The target was a SnoaL-like domain-containing protein from Actinomycetota.

Target sequence: MTTQLSPAVDHFLAAVEAAEIDGCNVWSPDAVVDATVPNWRFHISGQDAIRAEYAKWFADPGTFEQLRRLPTEDGEVVEYTLAWTEDGVSHAAHHIHLLTVERGLIVADTVVCGGRWPASLLAEMARSA

Starting minibinder, 63 residues: SMTPEEIAAINERFARRTIRKAIAAGGKPIGRVVAAFFRRVFELRQSPLSIAALDRLIERYLS

Co-folded model of the target and the binder:
Amino acid sequence: MTTQLSPAVDHFLAAVEAAEIDGCNVWSPDAVVDATVPNWRFHISGQDAIRAEYAKWFADPGTFEQLRRLPTEDGEVVEYTLAWTEDGVSHAAHHIHLLTVERGLIVADTVVCGGRWPASLLAEMARSA
Amino acid sequence: SMTPEEIAAINERFARRTIRKAIAAGGKPIGRVVAAFFRRVFELRQSPLSIAALDRLIERYLS
């Protein structure tokens, strides 16, 4: 049996890009997010709480840059830079998700947020490339 | 405010936990993807002590 990309993850990524997380139903009722952010780590249990938190993370429509999806036995690894504009200021965030999918729903998401990158940092990175 | 050494210790713990989960999910190849992600993050944050800690994790779990 070969591993495959998941429709639930397709729908999650589409909802992130469109800022439509509020209507996104890709999680099992008992799903868990294990989140690491620059200075903190926390867990979120249950699809309603996950939707509420991710609606804050992904509140603005964006564009994926450097999106990479790698199927695993139990789901996917997804890595991307998400770029968006907030109050006229360009931003980006770099995330990696370790996603477990069961019966067509995301049941676990280990996510690392590398932090938000304002436009000045993005310009600096482009000059250093 | 934290010292660079305290930051690196926290970053090592976070990276180790995530790399081990990645290896459990898809083996060393997936572990290396996660390690590369952390290297990029630590480079952007200009944290050479975190990069050194990451290099030790790579040797221990991914060599």

All structures and binding outcomes described here were predicted by computation rather than measured.

The first step combined Ala25→Phe in the binder's first helix with Phe37→Ala in its second, and predicted affinity fell sharply. The variant could not be placed reliably on the target. Ala25 had only grazed target Thr72 and Glu73, whereas Phe37 had nestled against Glu79, His94, His95, Ile96 and Val112 in the target's strands. Removing that ring was a plausible cause, although the added bulk at position 25 may have contributed.

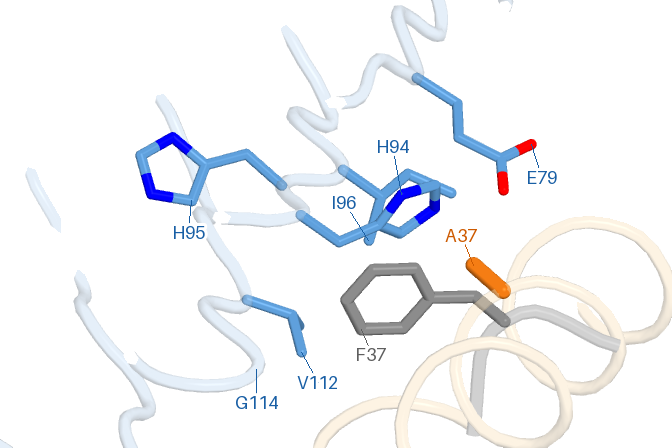
Phe37→Ala near target Glu79, His94, Ile96 and Val112, with the old side chain in gray, the new one in orange and target residues in blue. Dashes in these pictures mark polar contacts in a single prediction; only those that persist from model to model count as bonds in the text.

Arg17→Gln, in the first helix, scored above the starting design. The arginine had rested against target Arg41, bringing two positive charges together. Glutamine kept that contact and added a hydrogen bond, which suggested that a repulsion had been exchanged for a favorable polar pairing. Elsewhere, binder Ile10 reached target Asn39 and binder Ile30 left target Leu70. This variant became the working design.

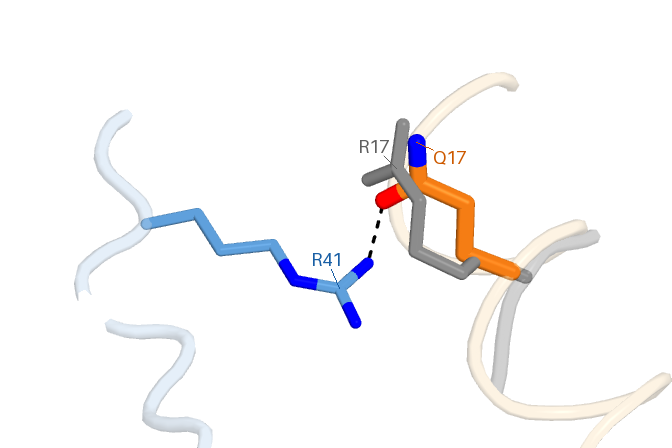
Arg17→Gln beside target Arg41.

With Arg45→His at the end of the second helix and Gln46→Gly in the following loop, predicted binding was greatly reduced. Histidine stayed against target Pro38 but lacked the arginine's hydrogen bond to the backbone of target Gly114, and the first helix lost packing against target Asn39 and Arg41. Position 46 had no lasting contact in either form. The missing bond or glycine's flexibility could have been responsible.

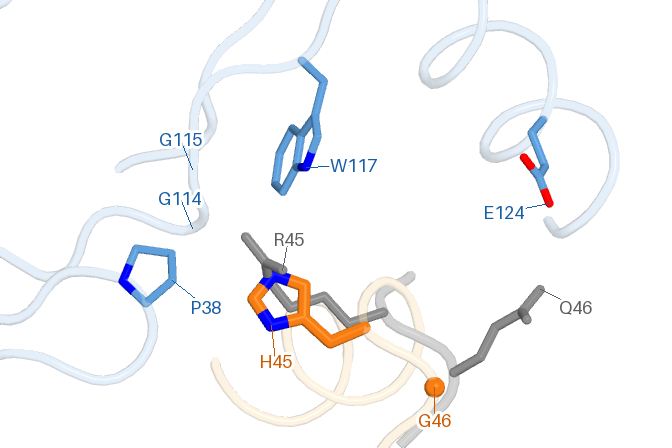
Arg45→His and Gln46→Gly, with target Pro38, Gly114 and Trp117.

Lys21→Glu, in the first helix, ranked far lower than the working design. Lysine had formed a salt bridge with target Asp34 and leaned on Thr110, despite the nearby positive charge of target Arg41. Glutamate hydrogen-bonded to Thr110 but set a negative charge beside Asp34. Turning that attraction into repulsion probably outweighed the new bond.

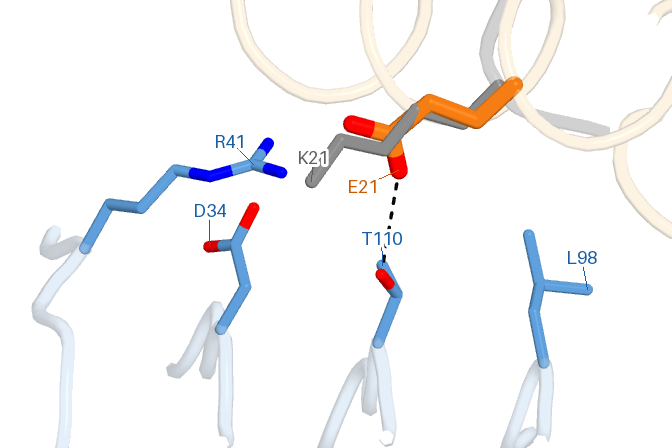
Lys21→Glu among target Asp34, Arg41, Leu98 and Thr110.

The next substitution, Phe38→Glu in the second helix, was predicted to weaken binding severely. The phenyl ring had covered target Val112, and no dependable binding arrangement emerged without it. A carboxylate is costly to bury against a nonpolar side chain, which likely made glutamate a poor match.

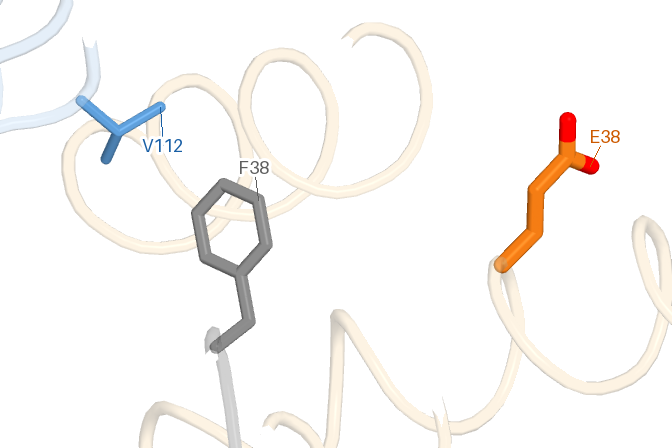
Phe38→Glu near target Val112, with the variant overlaid on the earlier design's pose.

Pairing Lys21→Arg with Val41→Glu, in the second helix, scored far below the working design. Arginine preserved the salt bridge to target Asp34 and hydrogen-bonded to Thr110. Binder Val41 had sat against target Gly114, while the glutamate only brushed Gly114 and His94. Binder Val33 gained target Arg68, but binder Ile10 and Phe14 both lost target Asn39, and Phe14 also lost Trp40. The looser hold on that target loop may have mattered, though neither substitution could be singled out.

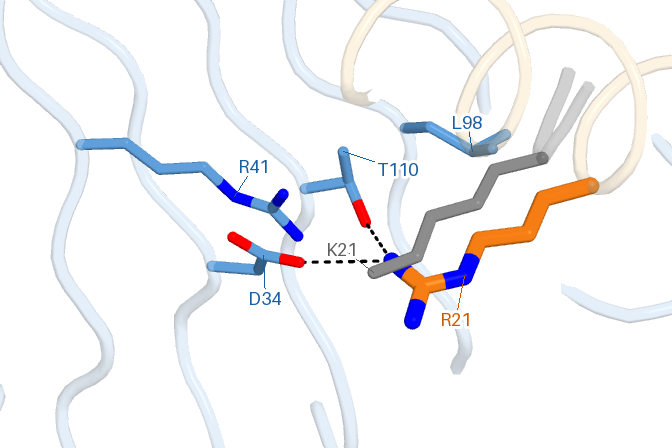
Lys21→Arg with target Asp34, Arg41, Leu98 and Thr110.

Predicted affinity dropped steeply when Lys21→Phe was combined with Arg45→Tyr. The binder's position became uncertain, so no new contacts could be assigned. Phenylalanine could not replace the salt bridge to target Asp34, and tyrosine may have been unable to reproduce the arginine's bond to the target Gly114 backbone. Either loss could have contributed.

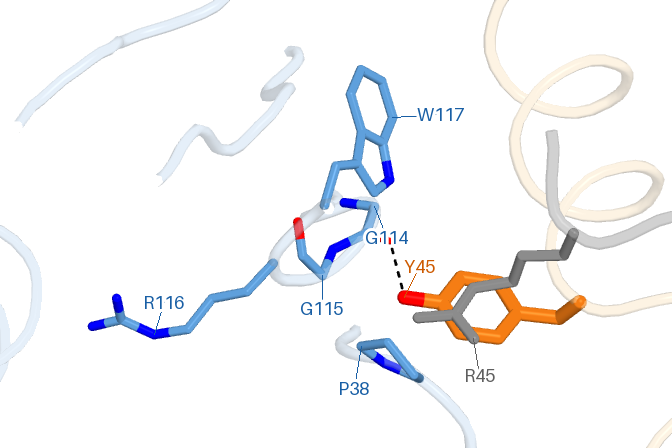
Arg45→Tyr near target Pro38, Gly114, Arg116 and Trp117.

A step carrying Phe37→Leu and Arg45→Phe ranked much lower. It yielded no trustworthy model of the complex. Leucine is hydrophobic but lacks the broad, flat face that had met target His94, Ile96 and their neighbors, and a phenylalanine side chain at position 45 cannot hydrogen-bond to target Gly114. These possible costs could not be separated.

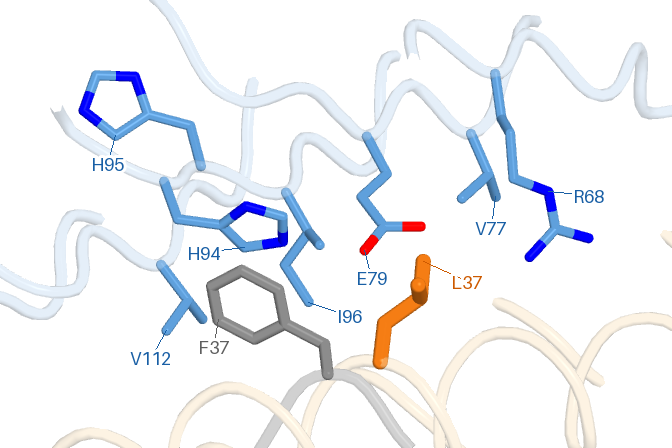
Phe37→Leu amid target Glu79, His94, His95, Ile96 and Val112.

Gln17→Leu and Ala22→Asn, both in the first helix, together reduced predicted binding by a wide margin. With no reliable placement of the variant, only the old contacts offered clues. Leucine gave up the amide that had bonded to target Arg41, while asparagine put a larger, polar group where alanine had met target Leu98. Each appeared mismatched to its partner.

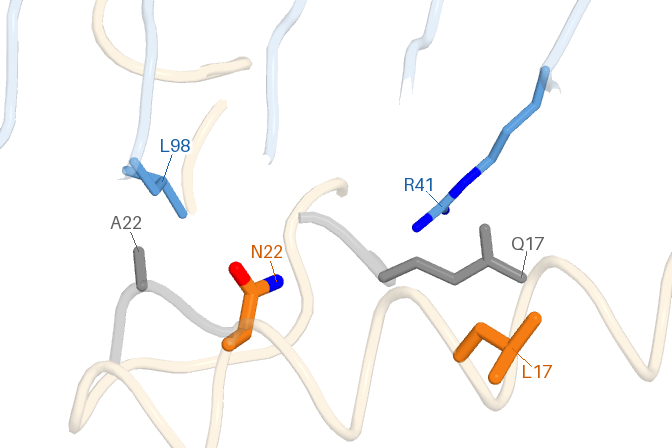
Gln17→Leu and Ala22→Asn superimposed on the earlier design's pose, beside target Arg41 and Leu98.

Predicted affinity rose with Ala25→Lys. Alanine had scarcely reached target Thr72, but lysine stretched along Thr72, Val77, Leu98 and Leu99. It also formed a salt bridge with target Asp74 and hydrogen bonds to Thr100 and the Leu99 backbone. The site seemed to suit both its long hydrocarbon stem and its charged tip, enough to offset the lost contact between binder Ala22 and target Leu98. Lys25 joined Gln17 in the working design.

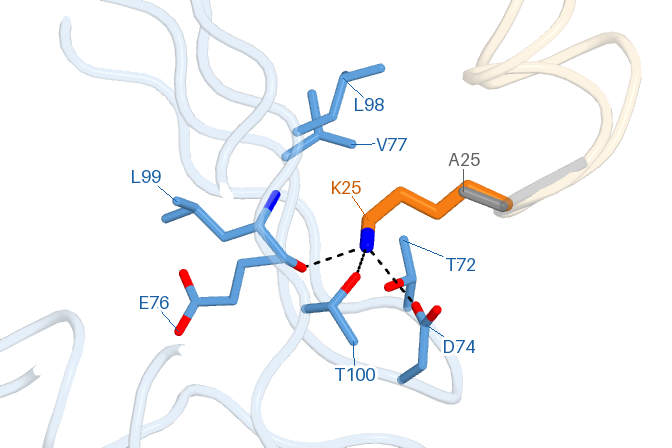
Ala25→Lys with target Thr72, Asp74, Val77, Leu98, Leu99 and Thr100.

Phe14→Asn in the first helix, together with Glu43→Arg in the second, scored far below this new working design. Phe14 had spanned target Thr36, Asn39, Trp40 and Arg41, whereas asparagine found no stable partner. Position 43 had none before or after. The binder shifted, separating its Met2, Lys25 and Phe37 from target Asn39, Val77 and Glu79, respectively. Loss of an aromatic anchor seemed the likelier cause, though it was not tested alone.

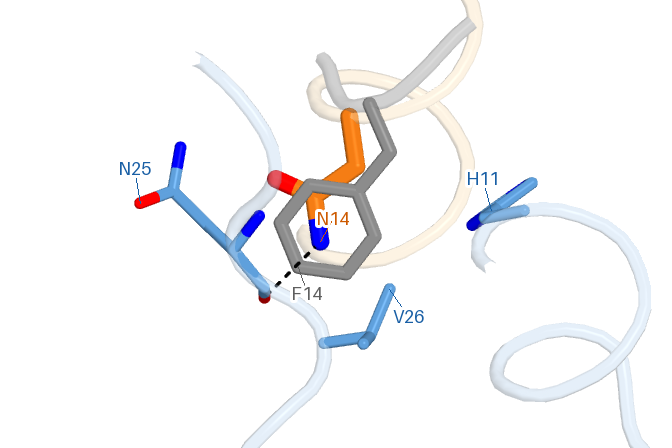
Phe14→Asn with the old binder overlaid on the new pose, near target His11, Asn25 and Val26.

Val41→Glu and Glu43→Arg were then tried together, and predicted binding improved. Binder Glu41 lay against target His94 as well as Gly114, while Arg43 just skimmed target Ala129. Binder Thr18 gained a hydrogen bond to target Arg41, and binder Leu44 met target Ala126. These scattered additions may explain the gain, which could not be assigned to either substitution. Each had earlier appeared in a much poorer pair, showing how little a paired result can say about one member. Both were carried forward.

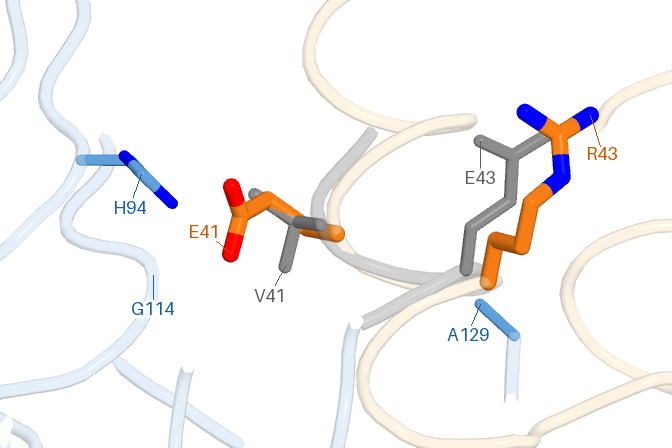
Val41→Glu and Glu43→Arg alongside target His94, Gly114 and Ala129.

Phe37→Tyr was predicted to weaken binding substantially. The ring retained its partners, and tyrosine added hydrogen bonds to the target backbone at His94, Val112 and Gly114. However, binder Ile30, Glu41 and Leu44 lost their respective contacts with target Val77, Gly114 and Ala126. Accommodating the hydroxyl may have disturbed the second helix, or stripping away its water may have cost more than the bonds returned.

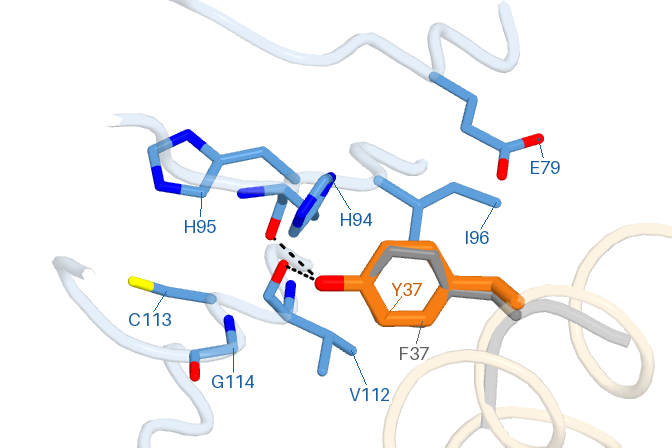
Phe37→Tyr among target Glu79, His94, Ile96, Val112 and Gly114.

Glu41→Gln left predicted binding essentially unchanged. Glutamine occupied the same place against target His94 and Gly114, suggesting that the negative charge mattered little here. Binder Arg43 gained a hydrogen bond to the target Ala129 backbone without evident benefit. The working design kept Glu41.

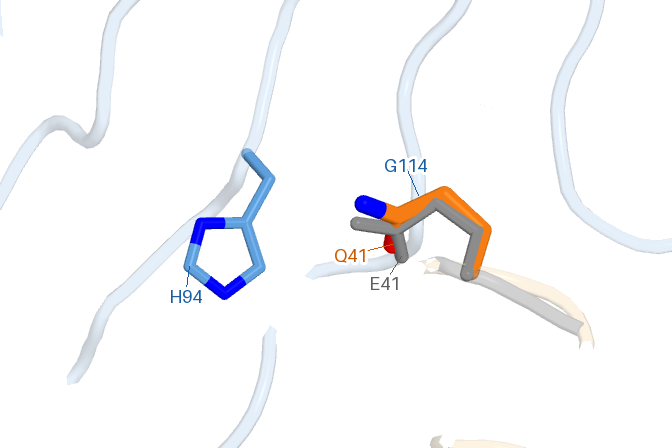
Glu41→Gln next to target His94 and Gly114.

The combination of Lys21→Tyr and Glu41→Leu ranked far lower. Its orientation on the target was unresolved. Tyrosine removed the charge that paired with target Asp34, as in earlier poorly ranked variants, but an effect of leucine beside target His94 and Gly114 could not be excluded.

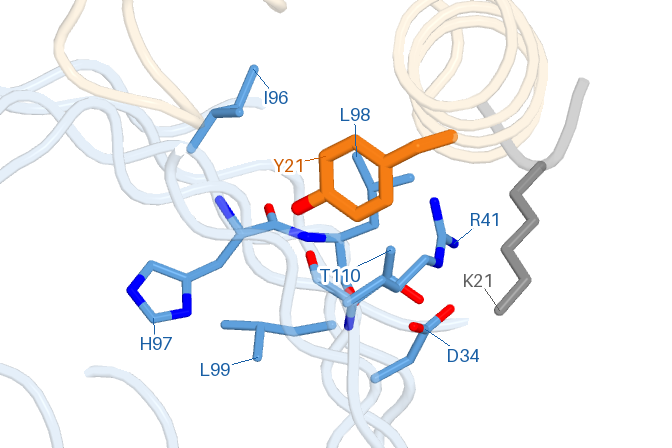
Lys21→Tyr placed on the earlier design's pose, near target Asp34, Arg41, Leu98 and Thr110.

With Phe38→Asp, predicted affinity fell heavily. As with glutamate at this position, no convincing complex was obtained. Both results suggested that the surface at target Val112 favors nonpolar cover over an acid, although aspartate may also have destabilized the binder's helix.

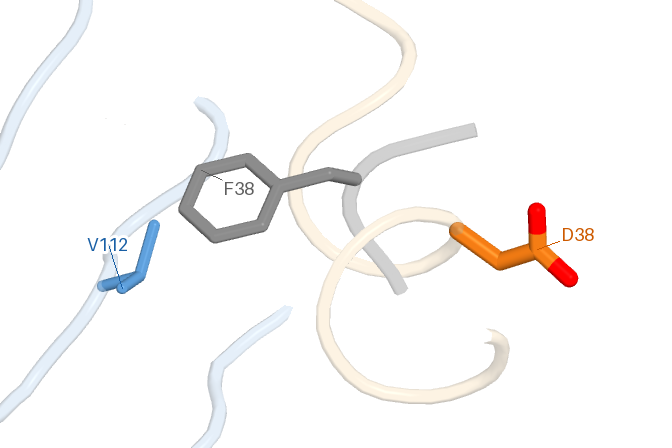
Phe38→Asp beside target Val112, with the variant superimposed on the earlier design's pose.

The best design overall carried Arg17→Gln, Ala25→Lys, Val41→Glu and Glu43→Arg. It ranked far higher than the start, and its interface was predicted with confidence.

Final sequence: SMTPEEIAAINERFARQTIRKAIAKGGKPIGRVVAAFFRREFRLRQSPLSIAALDRLIERYLS

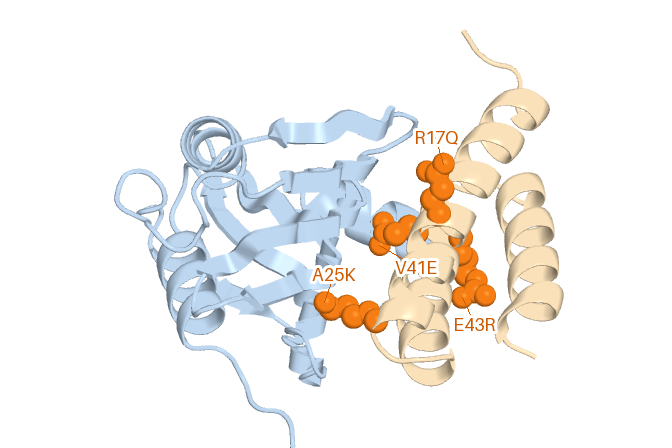
The final complex, with the target in pale blue, the binder in pale orange and side chains that differ from the start as orange spheres.

Taken together, the predictions favored two helices anchored by phenylalanines: binder Phe14 against target Thr36 and Asn39 to Arg41, Phe37 against the strands around target His94 and Ile96, and Phe38 over target Val112. Along the first helix, they favored neutral hydrogen-bonding residues, Gln17 and Thr18, facing target Arg41, and lysines at positions 21 and 25 paired with target Asp34 and Asp74. On the second helix, glutamate and glutamine served about equally at position 41, while Ile30, Val33 and Leu44 supplied nonpolar contacts but were never varied.

The predictions argued against acids at binder positions 21 and 38, arginine at 17, and even an added hydroxyl at 37. Paired substitutions also cautioned, less conclusively, against shrinking Phe14 or Phe37, making Ala22 larger and polar, exchanging Lys21 for arginine or an aromatic residue, and replacing Arg45 with a ring.